The starting design is a 125-residue nanobody modelled against the endoribonuclease YoeB from an unclassified Synechococcus.

Target sequence: MWRLLFTKDAEKDMANLFSVAPSTRKKVLELLQTIQEDPRRPPYKALKGDLKGALSRRVNHKHRLVYEILPEEKLVKMIPALTHYGD

Starting nanobody: QVQLQESGGGLVQPGGSLRLSCAASGFTVGDYTMSWVRQAPGEGREWVSYIDASGGPIMYADSVKGRFTIARDNVKNTLYLLMDSLKSDDTAVYYCARWSIVPVSPDFSYAEFVWGQGTQVTVSS

A model of the two together, with the target as the first chain:
């Protein structure tokens, strides 16, 4: 199992996602479970540019979870989803 | 030590009923988001239902809505899944899970899923 690390900003973004709708909360929990089991299991999107090396997964039409894999520590670092996409 | 132990699985005919139990130790079930997740043979884990900390909402997967009921007994420190109108598609190992965010420093937290060992439900004619 991979450990999921949240910064304070990522934790705040997660709380905001949880308040959007019950179906969004459900999807977020499902995605976090998938990431913890295997952060590279498809489907996902590899990001480019300033976020090169990060992965993202779709939550709903507007939101994605963004994360970096730190394999030496067996960690996944959650990145603030609402600020790092540059909508 | 945080532990979850599922029980109450078994073999049942289609249309039958079962009650699954998840006994918790090392924490109070009412303080956490608790869920039931199932895994059919050769499949990934599928979310079934969750119940938030006391006073929060309950949710079900569309495939079980109206047939399954999640419940919590804070006195017995036990999570339940009441399953009615069972179908062959409900055959799976059922897991109880606790989700939380655990602070580890002023700047960082971990998300933590704690799982039980699972209980087998088999629906067969």
């Amino acid at each position: 199992m991979w450990r999921l690390l949240f910064t304070k900003d990522a934790e705040k973004d997660m709380a905001n996602l949880f308040s959007v709708a019950p179906s969004t909360r459900k999807k977020v929990l499902e995605l976090l479970q998938t990431i913890q089991e295997d952060p590279r299991r498809p489907p996902y999107k590899a990001l480019k540019g300033d976020l090169k090396g990060a992965l993202s997964r779709r939550v709903n039409h507007k939101h994605r979870l963004v994360y970096e894999i730190l394999p030496e520590e067996k960690l996944v670092k959650m990145i603030p989803a609402l600020t790092h996409y540059g909508d | 030590q945080v532990q979850l132990q599922e029980s109450g699985g078994g073999l049942v005919q289609p249309g039958g009923s079962l009650r699954l139990s998840c006994a918790a130790s090392g924490f109070t079930v009412g303080d956490y988001t608790m869920s039931w997740v199932r895994q059919a043979p050769g499949e990934g884990r599928e979310w079934v239902s969750y119940i938030d900390a006391s006073g929060g909402p309950i949710m079900y997967a569309d495939s079980v809505k109206g047939r399954f009921t999640i419940a919590r007994d804070n006195v017995k420190n036990t999570l339940y899944l009441l399953m009615d109108s069972l179908k062959s598609d409900d055959t799976a190992v059922y897991y109880c899970a606790r989700w939380s965010i655990v602070p580890v420093s002023p700047d960082f937290s971990y998300a933590e899923f704690v799982w039980g060992q699972g209980t087998q439900v088999t629906v067969s004619s």

Numbering runs sequentially along each chain rather than following an antibody scheme. The binder's CDR3 lies alongside a target strand, making backbone hydrogen bonds with target L4, F6 and the adjoining K8. Binder W99 and F113, together with CDR2 and framework residues, cover the target's helical face from R25 to Q36. All structures and outcomes here are computed, not measured.

## Mutant 1: D52Y

Binder D52, in CDR2, forms a salt bridge with target R25. In the D52Y mutant, predicted recognition of the target is poorer than in the starting design, which remains the running best. The mutant cannot be placed reliably, but losing a negative charge beside R25 is a plausible cost.

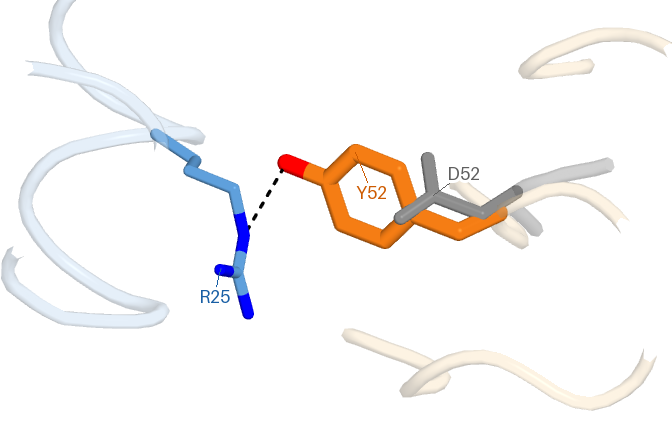
D52Y beside target R25, with the old side chain gray, the new one orange and target residues blue. Dashes in these pictures mark polar contacts in a single prediction; a bond that most other predictions lack is treated as absent in the text.

## Mutant 2: D107W and S109Y

In CDR3, D107 and S109 bond backbone to backbone with target K8 and F6 respectively, and S109 also hydrogen-bonds to target E11. Together, D107W and S109Y are likely detrimental to binding and are dropped. The pose is uncertain; either bulky ring might disturb the strand pairing.

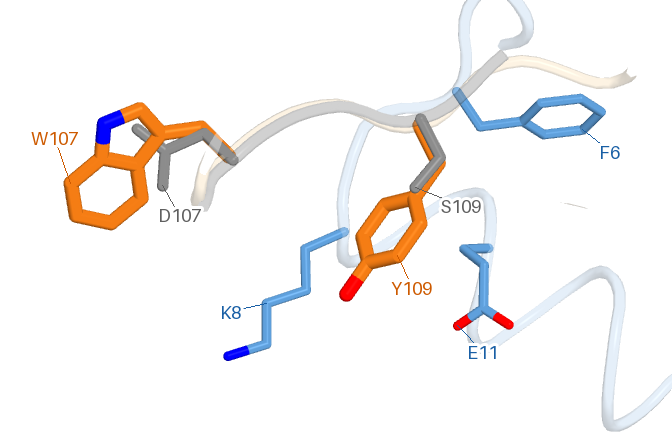
D107W and S109Y with target F6, K8 and E11.

## Mutant 3: I101L

Binder I101, in CDR3, rests against target E11. With I101L, predicted affinity is about level, so the running best stands. Leucine adds target F6, and binder W99 reaches M14. However, W99 loses target L29, binder W47 loses E30, and the D52 salt bridge disappears, so gains and losses may cancel.

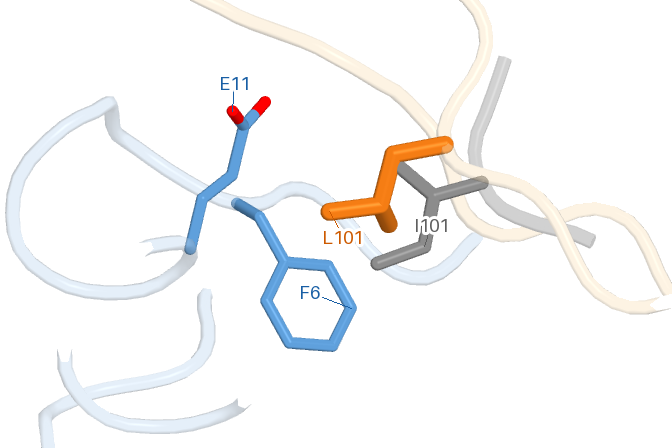
I101L with target F6 and E11.

## Mutant 4: T33E and I101L

I101L returns beside target E11, now with T33E in CDR1, where threonine has no steady target contact. This mutant's modelled binding outperforms the running best, and both substitutions are carried forward.

E33 forms a salt bridge with target R25 and L101 again touches F6 and E11, while binder F113 loses Q36. Since I101L alone changes little, the new charge pair probably supplies the gain, though it may need the leucine's help.

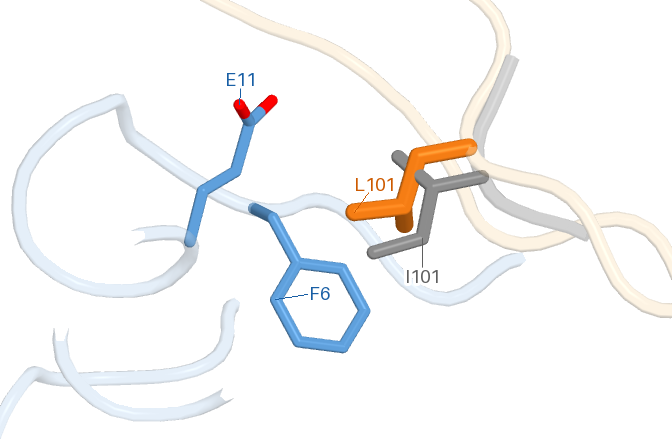
The I101L substitution of this pair, with target F6 and E11.

## Mutant 5: L101V and D107E

Binder L101 touches target F6 and E11, while D107 bonds to the K8 backbone. Modelled with L101V and D107E, the nanobody seems a weaker binder than the running best, and neither is kept. No dependable pose emerges. Valine may be too short to reach F6, but glutamate could share the blame.

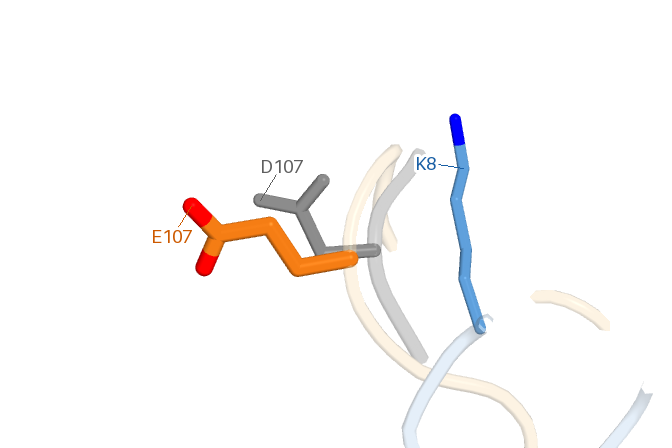
D107E with target K8.

## Mutant 6: S109V and F113S

Binder S109 hydrogen-bonds to target F6 and E11, and F113, also in CDR3, leans on target L32. The binder with S109V and F113S is predicted to underperform the running best. Its contacts are unresolved, but valine lacks serine's hydroxyl and serine lacks phenylalanine's hydrophobic ring, and either loss could matter.

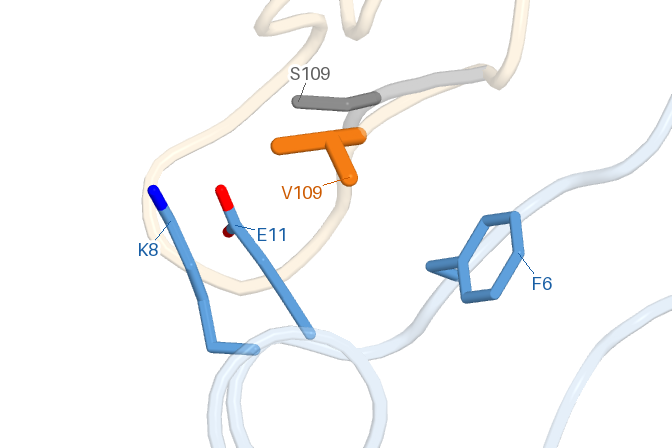
S109V with target F6, K8 and E11.

## Mutant 7: W99A

W99, in CDR3, nestles among target F6, L29 and L32. In the W99A mutant, predicted recognition is far poorer than in the running best. No trustworthy placement is found, but a methyl group presumably cannot replace the large indole over this hydrophobic patch between strand and helix.

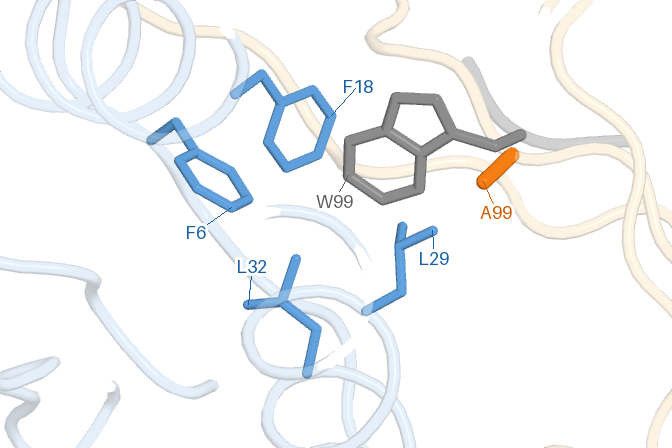
W99A with target F6, F18, L29 and L32.

## Mutant 8: A111V and F113S

A111, in CDR3, bonds to the backbone of target L4 and touches L4 and F6, while binder F113 meets L32. Combining A111V with F113S is likely very detrimental to binding, and the running best stays. The geometry is uncertain. F113S also appears in mutant 6, which casts suspicion on losing the ring without isolating its effect.

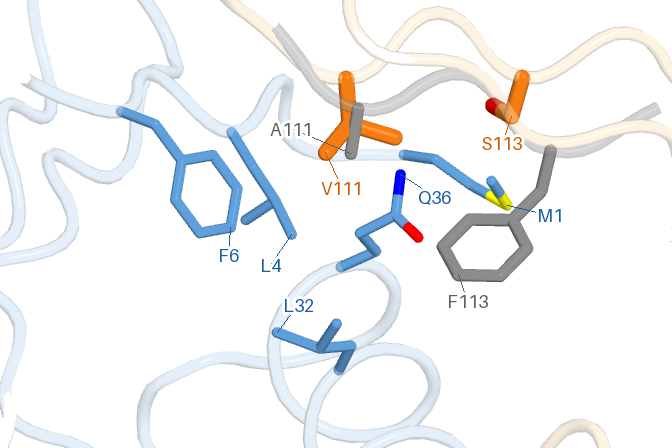
A111V and F113S with target M1, L4, F6, L32 and Q36.

## Mutant 9: S109G and Y110R

Binder S109 bonds to target F6 and E11, and its neighbour Y110 lies over target R3 and L5. With S109G and Y110R, predicted affinity falls, so both are discarded. The pose is unreliable; glycine might loosen the paired segment, or arginine might repel R3.

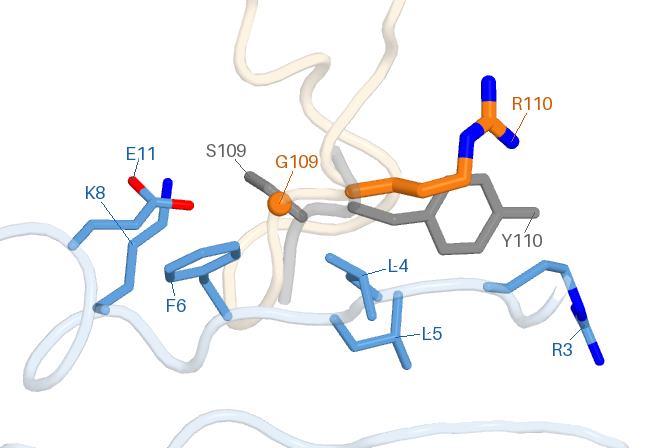
S109G and Y110R with target R3 to F6, K8 and E11.

## Mutant 10: E33R and P106I

Binder E33 pairs with target R25, whereas P106, in CDR3, only grazes target K8. With E33R and P106I, modelled binding falls far below the running best. No firm pose results. Turning a salt bridge into a meeting of positive charges is the likelier cause, although removing proline may also alter the loop.

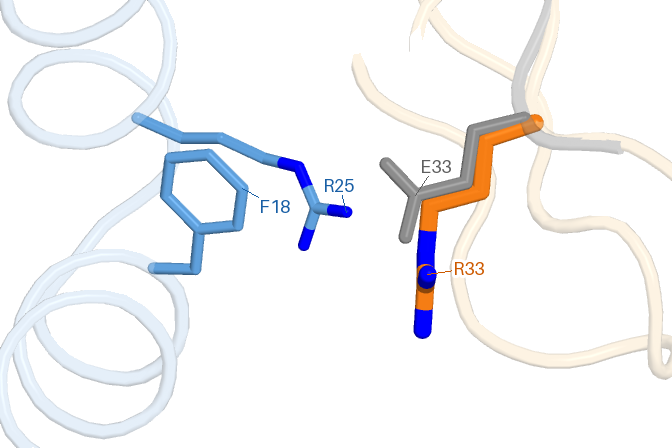
E33R, laid onto the earlier design's pose, with target F18 and R25.

## Mutant 11: Y110F and A111V

Binder Y110 covers target R3 and L5, and A111 sits against L4 and F6. Modelled with Y110F and A111V, the nanobody seems a stronger binder and becomes the running best.

F110 adds target L4 and L75, while V111 preserves alanine's contacts and backbone bond. Binder W99 and L101 both reach target M14, though W99 loses L32 and binder M59 loses P22. A snugger hydrophobic fit along the strand may explain the gain, which cannot be assigned to either substitution alone. Valine's acceptability here further implicates F113S in mutant 8.

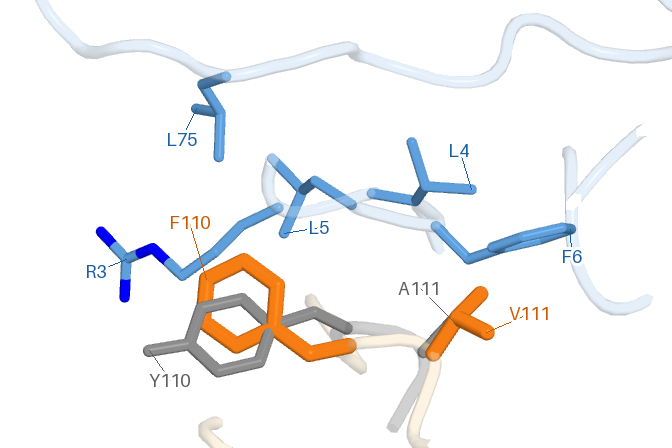
Y110F and A111V with target R3 to F6 and L75.

## Mutant 12: F113Y

Binder F113 now touches target L32 and Q33. The binder with F113Y is predicted to underperform the running best by a wide margin. Its placement is unsettled, but the only addition is a hydroxyl, which may be crowded or buried without a hydrogen-bond partner.

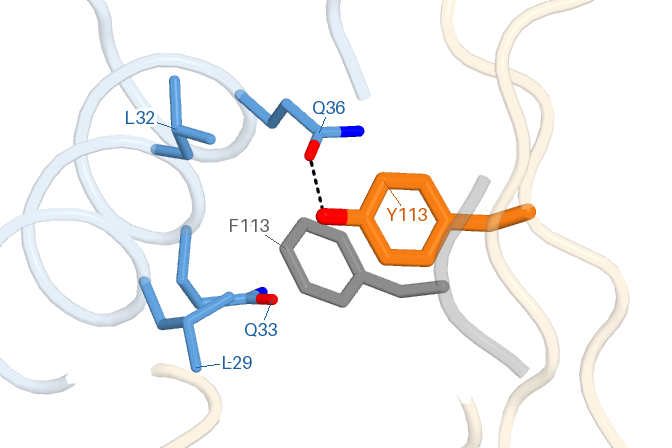
F113Y with target L29, L32, Q33 and Q36.

## Mutant 13: Y50I

Y50, in CDR2, lies against target R25. In the Y50I mutant, predicted recognition is greatly improved over the running best, and the substitution is kept. I50 still touches R25, while binder I58 gains R25 and M59 gains K26. The smaller aliphatic side chain may let CDR2 settle closer to the helix.

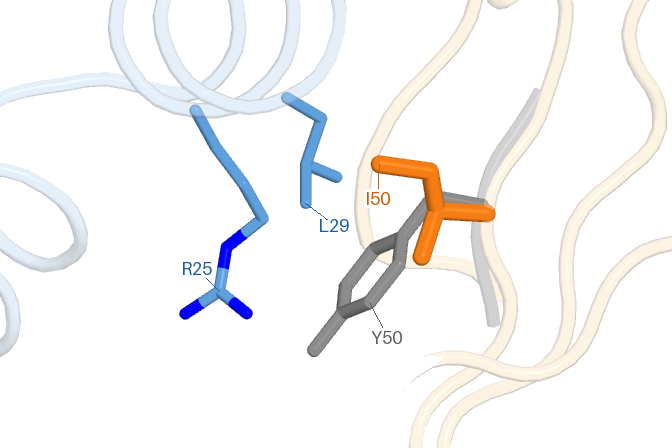
Y50I with target R25 and L29.

## Mutant 14: D107Q

Binder D107 holds target K8 through a backbone hydrogen bond. D107Q is likely neutral for binding relative to the running best and is not adopted. Glutamine makes the same bond, suggesting that the negative charge is dispensable here.

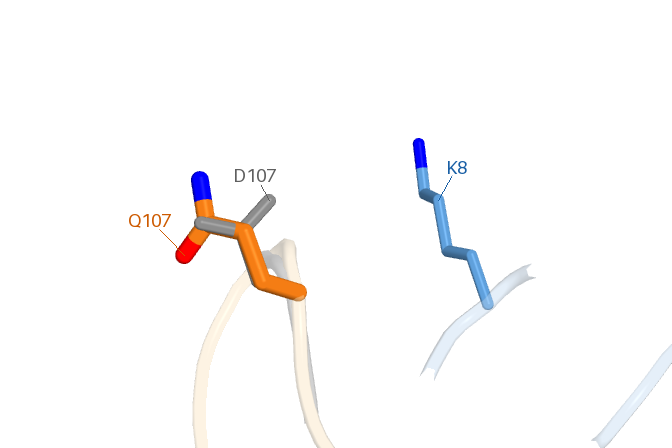
D107Q with target K8.

## Mutant 15: D107R and F108Y

Next to the bond between binder D107 and target K8, F108 covers target L5 and T7. With D107R and F108Y, predicted affinity is essentially flat, and the running best is unchanged. Both positions retain their contacts, probably because one works through its backbone and the other keeps its ring.

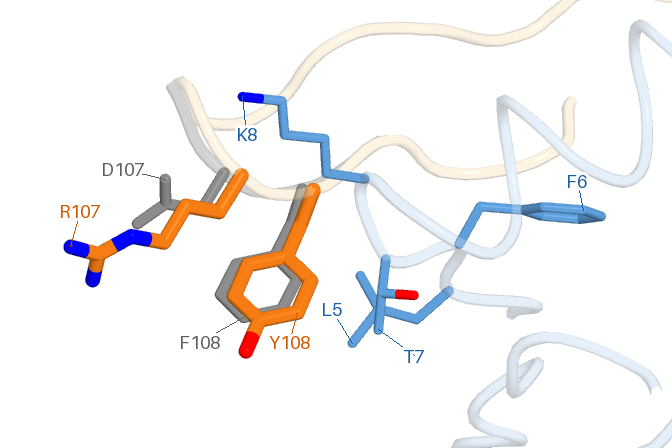
D107R and F108Y with target L5, F6, T7 and K8.

## Mutant 16: I50L and F108V

Binder I50 contacts target R25, and F108 contacts L5 and T7. With I50L and F108V, modelled binding parallels the running best, so neither is retained. L50 adds target L29, while V108 keeps L5 but loses T7. The substitutions may each be harmless, or may offset one another.

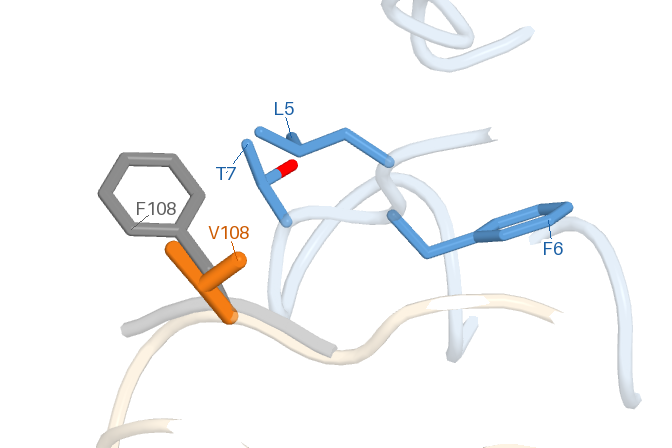
F108V with target L5, F6 and T7.

## The resulting design

The overall best is mutant 13, carrying T33E, Y50I, I101L, Y110F and A111V. Its interface is confidently modelled, and its predicted binding is far better than that of the starting design.

Final nanobody: QVQLQESGGGLVQPGGSLRLSCAASGFTVGDYEMSWVRQAPGEGREWVSIIDASGGPIMYADSVKGRFTIARDNVKNTLYLLMDSLKSDDTAVYYCARWSLVPVSPDFSFVEFVWGQGTQVTVSS

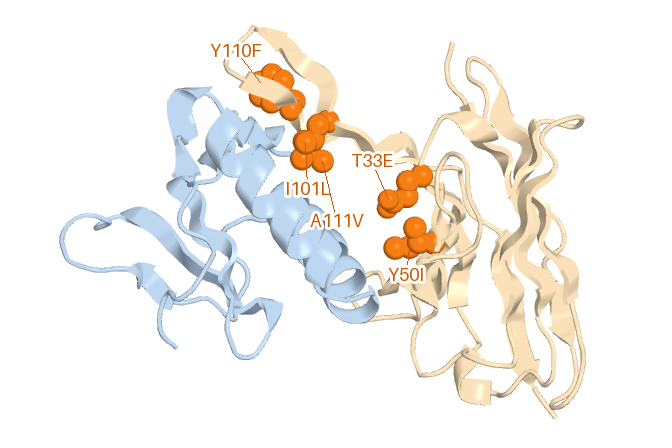
The whole final complex, with the target pale blue, the binder pale orange and side chains that differ from the start as orange spheres.

Along the target's strand, the predictions favor backbone pairing through binder positions 107, 109 and 111. They prefer serine at 109 beside target E11, and the hydrophobic combination of F110 and V111. Positions 107 and 108 appear more permissive. Between strand and helices, they favor the large W99, with leucine at 101 and phenylalanine at 113. Around target R25, they favor acidic residues at binder positions 33 and 52 and a medium-sized aliphatic residue at 50, while framework E46 pairs with target K26 and W47 covers L29, E30 and Q33.

The predictions argue most directly against shrinking W99 to alanine or placing tyrosine at 50, 52 or 113. With less certainty, because the substitutions come in pairs, they also discourage a positive charge at 33 or 110, valine at 101, serine at 113 and replacement of S109.